# Side-chain requirements of a nanobody against a fungal TUDOR domain

A site that combines exposed aromatic rings, open backbone and charges of both signs poses a mixed chemical problem: a binder must cover the nonpolar surface without stranding the polar groups it shields from water. The target here is the hypervirulence associated protein TUDOR domain-containing protein from Basidiomycota, possibly one domain of it. Every structure and outcome below is predicted, and none rests on a binding measurement.

Target sequence: MPTDPQDLQKGDEVSWKWGAGHPKGEVKDVVEDKATITTKRGSEVTRDGSEEDPAVIVKTQNGSDGIKYAHELDGVNPSK

Starting nanobody: ELQLVESGGGLVQAGGSLTVSCAASGFTVRDFDMGWSRQAPGKERELVAAIFNDGGDFYADTVKGRFTISRDNAKNTLYLQMNSLKPEDTAMYYCAAEKPVTRPSKPAPPMYWGQGTQVTVSG

The two are predicted to dock like this:
């Protein structure tokens, strides 16, 4: 995990390792405690973040929100 | 136990469409992160598309706009709709599944793979 979580900013492009690839999303929020999103289906998904490993809400390619932990992220492309 | 069985591959002309399916057993597709990866001869396996339990999704740049991942929870099945197929889409297509965690976990959950279904696009 090369990224300091406190350097994550709204608008950054982030990626994580999955399925022999690196899916990505755009940071919408960084939450150092409990974070909750509502999926397109109306379900709630929660992650317990911390100062050292915050929950990162990301916007995916189809406009849905996702939620990851900072330690899962392995790439950051800062916004302009 | 936990199994993924792909189907629907075949030979198709460039510009054509094809749907591949992944029937899951031993778990509920709604509850897992799921996706499709592909491997062409002499190349490494690469992620094509994914649909995550948190509602997010992913498409590789090479397929964006042409492929659509979806799942049918009633049939416990994952789909990949492939449109505007090109010869470079020729590959073995693998279904993948991973149980998501609600907090950091060591060791990480295992990734499950199917045996694959061949898609061949001729020009």
């Amino acid at each position: 995990m090369p990224t300091d979580p406190q350097d994550l900013q709204k608008g950054d492009e982030v990626s994580w390792k999955w399925g022999a690839g690196h899916p990505k999303g755009e940071v919408k929020d960084v939450v150092e405690d409990k974070a909750t999103i509502t999926t397109k289906r109306g379900s709630e998904v929660t992650r317990d973040g911390s100062e050292e490993d915050p929950a990162v809400i990301v916007k995916t390619q189809n406009g849905s929100d996702g939620i990851k932990y900072a330690h899962e992220l392995d790439g950051v492309n800062p916004s302009k | 136990e936990l199994q993924l069985v792909e189907s629907g591959g075949g030979l198709v002309q460039a510009g054509g469409s094809l749907t591949v399916s992944c029937a899951a057993s031993g778990f509920t597709v709604r509850d897992f992160d799921m996706g499709w990866s592909r491997q062409a001869p002499g190349k490494e396996r690469e992620l094509v598309a994914a649909i995550f339990n948190d509602g997010g999704d992913f498409y590789a740049d090479t397929v964006k706009g042409r492929f659509t991942i979806s799942r049918d929870n009633a049939k416990n099945t994952l789909y990949l709709q492939m449109n505007s197929l090109k010869p470079e889409d020729t590959a073995m297509y693998y279904c993948a599944a991973e149980k998501p965690v609600t907090r950091p976990s060591k060791p990480a959950p295992p990734m499950y793979w199917g045996q694959g279904t061949q898609v061949t696009v001729s020009g």

Numbering is sequential along each chain, with no antibody scheme applied. Initially, the nanobody's three binding loops (CDR1 to CDR3) and framework surround target Trp18, while CDR2 also meets the strand bearing target Ile67 and CDR3 reaches target Tyr69. Each design is made from the running best and compared with it.

## 1. Gly35Glu and Glu98Ser

Binder Gly35 in CDR1 grazes target Trp18, while binder Glu98 in CDR3 lies against that ring and hydrogen-bonds to it. With both substituted, the design ranks lower than the start. No reliable pose emerges, so contacts cannot explain the loss or divide it between the substitutions.

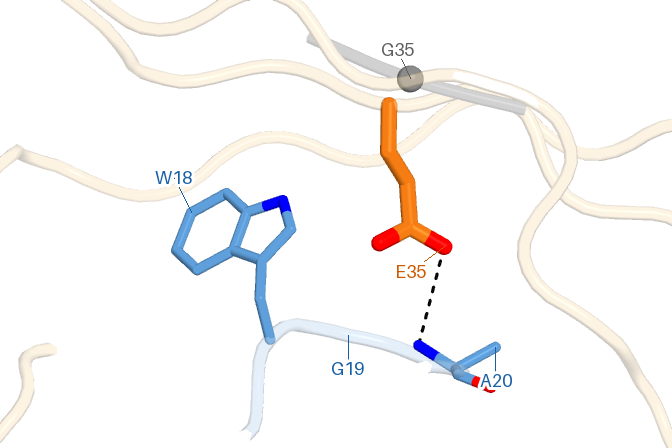
Gly35Glu beside target Trp18, Gly19 and Ala20, with old side chains gray, new ones orange and target residues blue. Throughout, dashed lines are the polar contacts of just the one model drawn; the text counts only contacts that most of the models share.

## 2. Gly55Ile

Isoleucine replaces a CDR2 glycine that only brushes target Thr39, Ser64 and Asp65. Predicted affinity is essentially unchanged, and the start remains the running best. The new side chain rests on target Trp16, Gly66 and Lys68, and binder Asp54 gains a salt bridge to target Arg47. Added contact evidently need not improve a design.

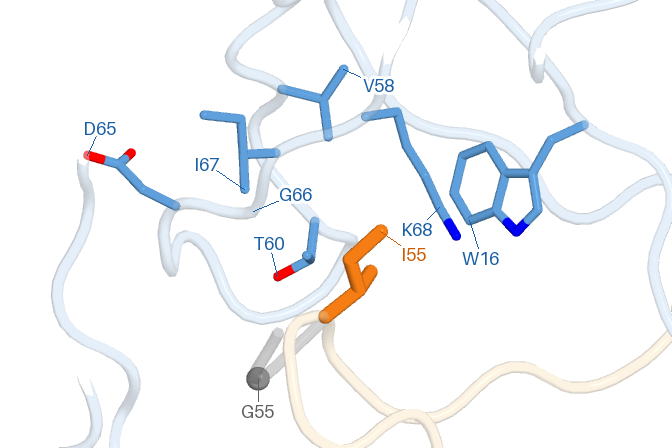
Gly55Ile among target residues including Trp16, Gly66 and Lys68.

## 3. Gly35Val

Binder Gly35, at the edge of target Trp18, now changes alone. The predicted effect is negative, and glycine stays. The complex cannot be placed with confidence; one possibility is that a branched side chain crowds the space needed by the target's tryptophan loop.

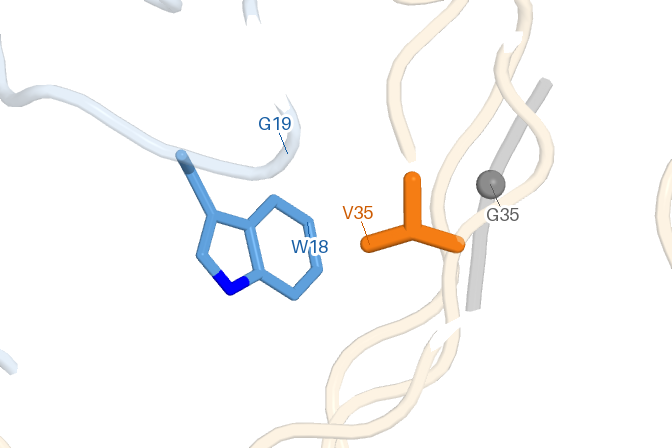
Gly35Val with target Trp18 and Gly19.

## 4. Tyr59Arg

Tyr59 in CDR2, whose backbone hydrogen-bonds to target Gln61, becomes arginine. The design ranks about level with the start and is not retained. Arg59 keeps only marginal contact with Gln61, suggesting that the lost bond contributes little.

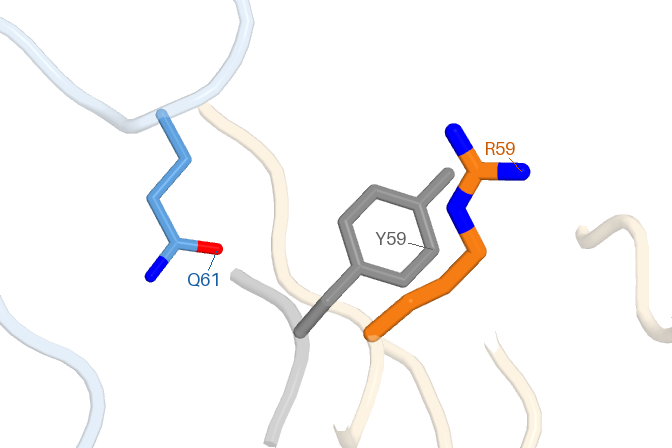
Tyr59Arg next to target Gln61.

## 5. Phe52Gly

This substitution removes a CDR2 ring that sits against target Trp16, Trp18 and Pro23. The predicted effect is neutral, leaving the running best as it is. Glycine makes no persistent target contact, and the contacts do not explain why losing this packing is tolerated.

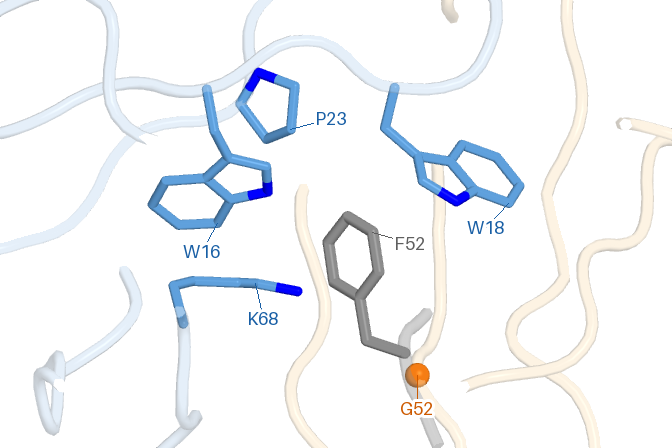
Phe52Gly with target Trp16, Trp18, Pro23 and Lys68.

## 6. Ser105Gly

Ser105 in CDR3, which has no stable partner on the target, loses its side chain. Predicted affinity increases, and this design becomes the running best. The Gly105 backbone hydrogen-bonds to target Asp53, binder Val101 settles against target Tyr69 and Glu72, and the backbone of binder Lys106 bonds to target His71. Glycine permits backbone angles that other residues disfavor, which probably lets the loop lie closer to the target.

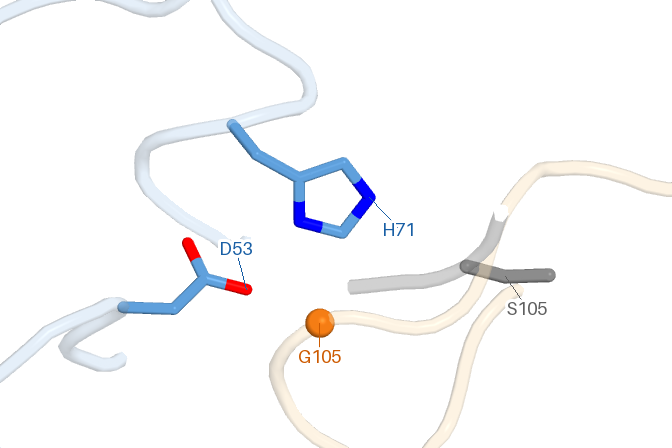
Ser105Gly near target Asp53 and His71, with the old binder superimposed on the new pose.

## 7. Gly35Ser and Gly56Ser

Serine replaces two binder glycines: Gly35, beside target Trp18, and Gly56 in CDR2, which skims target Thr60, Ser64 and Asp65. The pair ranks lower and is dropped. Ser35 presses on Trp18, whereas Ser56 makes only glancing contacts. Binder Asp57 gains polar bonds, including a salt bridge to target Lys40, but framework Ser37, Arg45 and Leu47 lose contacts with target Gly19 and Ala20. Crowding at position 35 would fit all three variants there, although Ser56 may contribute.

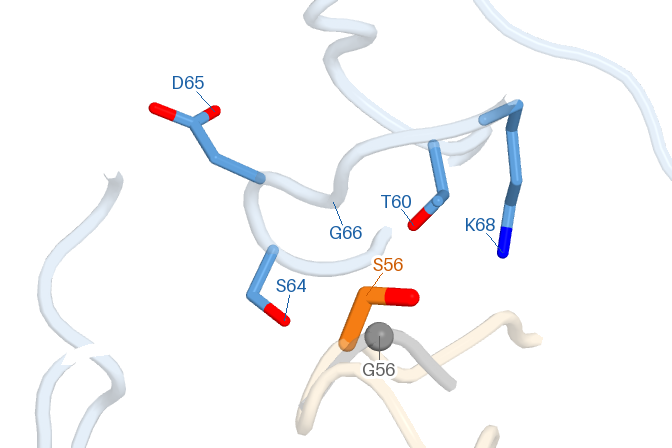
Gly56Ser with target Thr60, Ser64, Asp65, Gly66 and Lys68.

## 8. Asp57Asn and Gly105Leu

In the running best, Asp57 in CDR2 touches and hydrogen-bonds to target Asn62, and binder Gly105 bonds to target Asp53. Substituting both decreases predicted affinity, so neither change is kept. Asn57 still engages Asn62 and bonds to target Thr60, but Leu105 has no lasting contact, and binder Val101 and Pro104 lose packing. The loosened CDR3 points to the loss of glycine as the likelier cause, without isolating it.

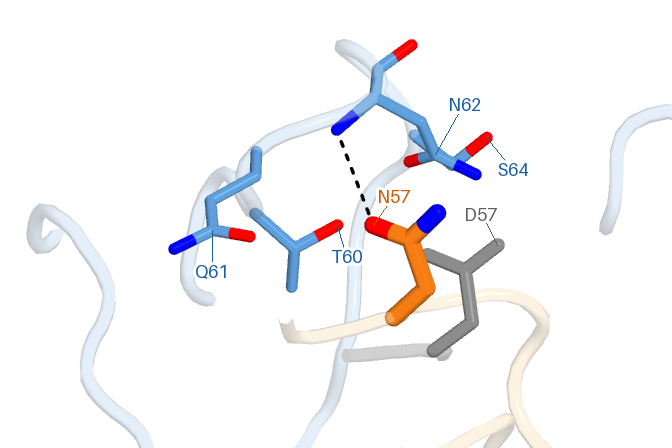
Asp57Asn with target Thr60, Gln61, Asn62 and Ser64.

## 9. Tyr59Phe

Binder Tyr59, now in faint contact with target Asn62, loses its hydroxyl group. The ranking hardly moves, and tyrosine is retained. Phe59 lies against Asn62, but the similar result with arginine suggests that this position is permissive.

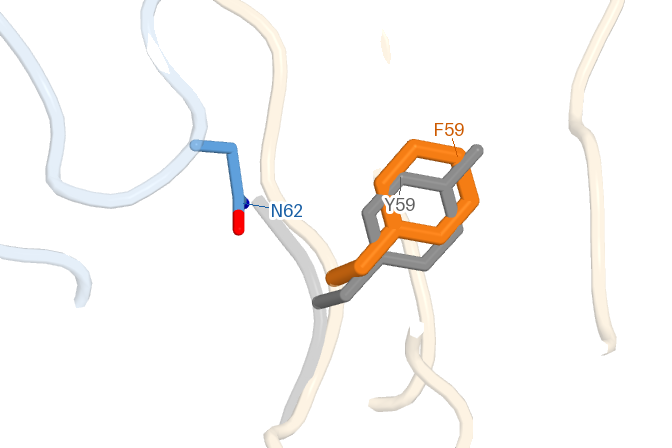
Tyr59Phe beside target Asn62.

## 10. Met111Tyr

Tyrosine replaces a CDR3 methionine that rests on target Trp18 and Gly19. The predicted effect is negative, and the design is set aside. Tyr111 still meets Trp18 and adds hydrogen bonds to the backbone of target Lys17 and Gly19. However, binder Val101 leaves target Tyr69 and Glu72, and binder Gly105 loses its bond to target Asp53. The rigid ring may secure local bonds by displacing the rest of the loop.

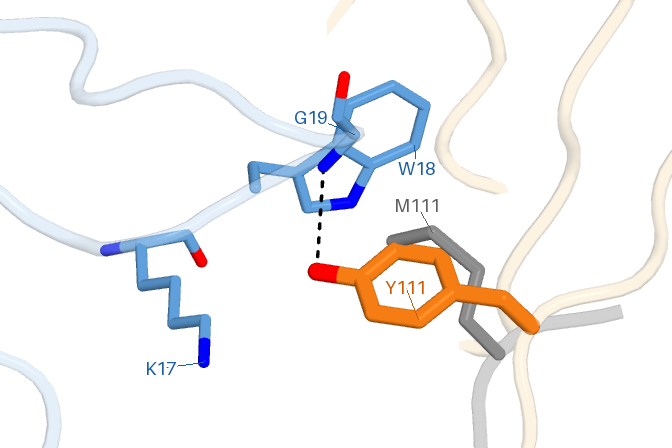
Met111Tyr with target Lys17, Trp18 and Gly19.

## 11. Glu98Gln and Pro109Gly

Both substitutions lie in CDR3, where Glu98 contacts and hydrogen-bonds to target Trp18 and Pro109 has no consistent target contact. The design ranks higher, and both are carried forward. Gln98 preserves the interactions with Trp18, while Gly109 remains unengaged. Backbone-to-backbone bonds form from binder Leu47 to target Ala20 and from binder Asp54 to target Ile67, as some other CDR2 contacts lapse. A neutral amide may be cheaper to bury beside tryptophan than a carboxylate, or glycine may relax the loop; the two effects cannot be separated.

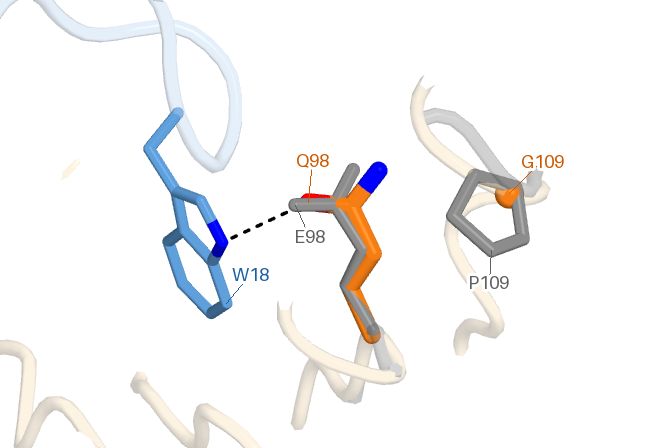
Glu98Gln and Pro109Gly with target Trp18.

## 12. Ala97Trp

Ala97 in CDR3, which scarcely reaches target Trp18, becomes tryptophan. Predicted affinity stays about the same, and alanine remains. The large ring finds no regular partner on the target, so it probably points away from the interface. Both backbone bonds gained in the previous design disappear, perhaps offset by other contacts from binder Asp54 and Asp57.

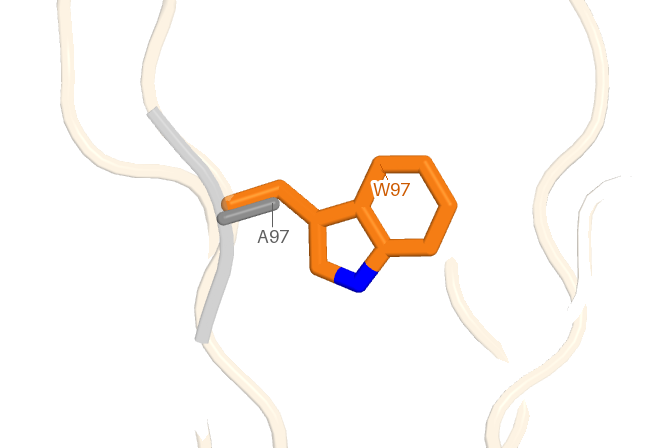
Ala97Trp, with no target residue near enough to be drawn.

## 13. Asn53Phe

Phenylalanine replaces Asn53 in CDR2, a hydrogen-bond partner of target Arg47. There is no appreciable predicted effect, so the running best stands. Phe53 leans on target Val45 instead, and this nonpolar contact may compensate for the polar one.

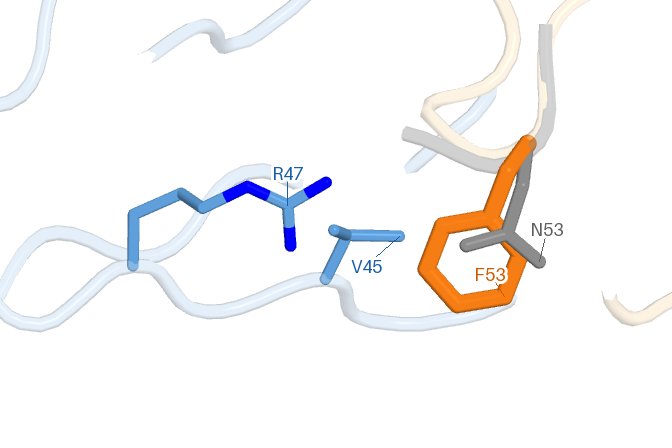
Asn53Phe with target Val45 and Arg47.

## 14. Asp54Ala

Asp54 in CDR2 pairs its backbone with target Ile67 and forms a salt bridge with target Lys68, touching both, but also lies near the like charge of target Glu72. With alanine here, predicted affinity increases greatly, giving a new running best. Ala54 keeps the backbone bond and packing with Ile67. Binder Ile51 now meets target Arg41, and binder Asp57 gains a salt bridge to Arg41 and a backbone bond to target Ser64. Repulsion and the cost of stripping water from the carboxylate plausibly outweigh the old salt bridge.

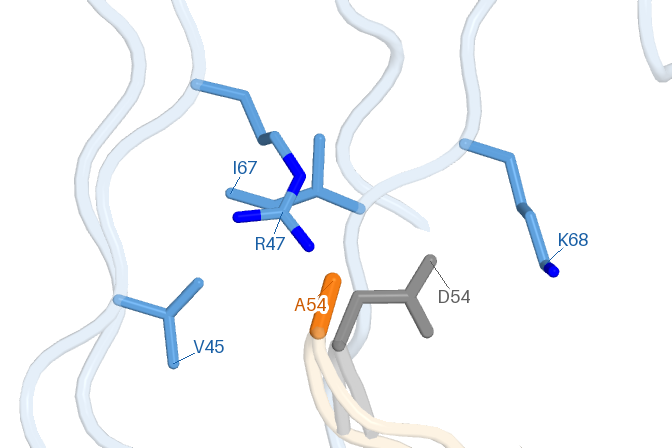
Asp54Ala with target Val45, Arg47, Ile67 and Lys68.

## 15. Phe52Ile and Gly56Thr

Branched residues replace binder Phe52, which covers target Trp16, Trp18 and Pro23, and binder Gly56, whose backbone pairs with that of target Asp65. This combination ranks lower and is discarded. Ile52 makes only light contacts, while Thr56 fits against target Thr60, Asp65 and Gly66 and bonds to the Asp65 backbone. Binder Leu47, Asn53 and Asp57 lose hydrogen bonds. The earlier tolerance of Phe52Gly casts suspicion on threonine, although isoleucine could disturb the loop in ways glycine does not.

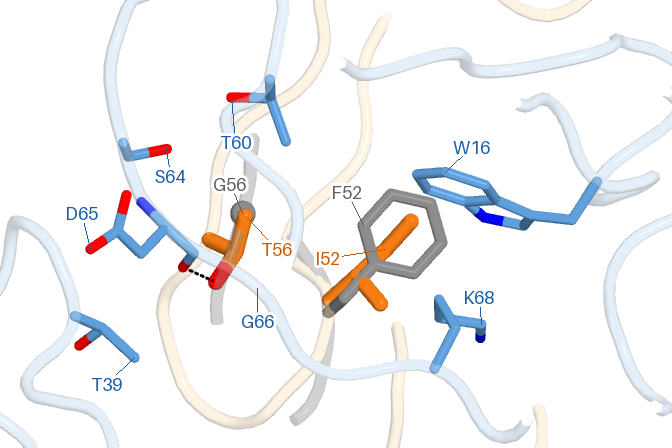
Gly56Thr and Phe52Ile among target residues including Trp16, Thr60, Asp65 and Gly66.

## 16. Asn53Ile

Binder Asn53, still bonded to target Arg47, becomes isoleucine. The design ranks alongside the running best and does not replace it. Ile53 only brushes target Thr39, Val45 and Arg47; elsewhere, contacts with target Trp16 and Gly19 are lost and binder Val101 reaches target His71. As with phenylalanine, the Arg47 bond appears dispensable.

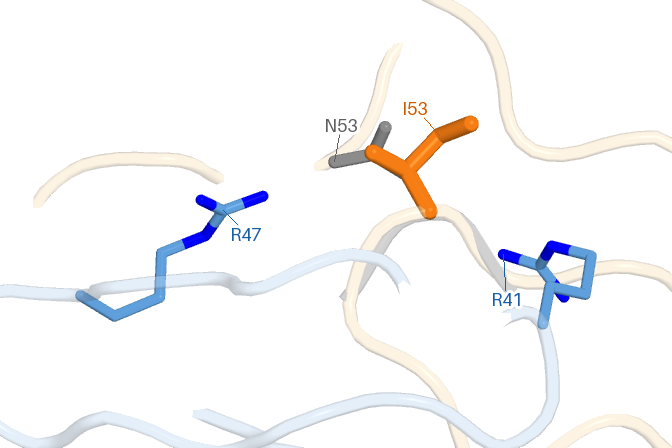
Asn53Ile with target Arg41 and Arg47.

## What the predictions favor

Design 14 is the best overall. It carries Asp54Ala, Glu98Gln, Ser105Gly and Pro109Gly, ranks far higher than the start, and has a confidently predicted interface.

Final sequence: ELQLVESGGGLVQAGGSLTVSCAASGFTVRDFDMGWSRQAPGKERELVAAIFNAGGDFYADTVKGRFTISRDNAKNTLYLQMNSLKPEDTAMYYCAAQKPVTRPGKPAGPMYWGQGTQVTVSG

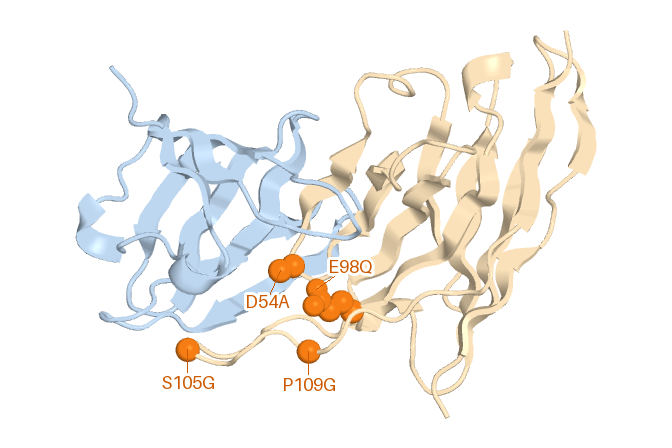
The final complex, with the target pale blue, the binder pale orange and side chains that differ from the start as orange spheres.

The modelled interface centers on target Trp18, enclosed by binder Asp33, Leu47, Ala50, Phe52, Ala96, Gln98 and Met111, while framework residues hold target Gly19 and Ala20. Here the predictions favor glycine at binder position 35 and flexible methionine over tyrosine at 111. Neutral Gln98 is supported only together with Gly109.

Elsewhere, they favor a close backbone fit. In CDR2, small, uncharged Ala54 suits the strand at target Ile67, Gly56 pairs with target Asp65, and Asp57 meets target Arg41. In CDR3, Gly105 appears to let the loop settle on target Asp53, Tyr69 and His71. The substitutions tried at binder positions 53, 55, 59 and 97 offer no predicted gain. The features to avoid are a side chain at 35, an acid at 54 near target Glu72, and bulk that draws CDR3 away from the target.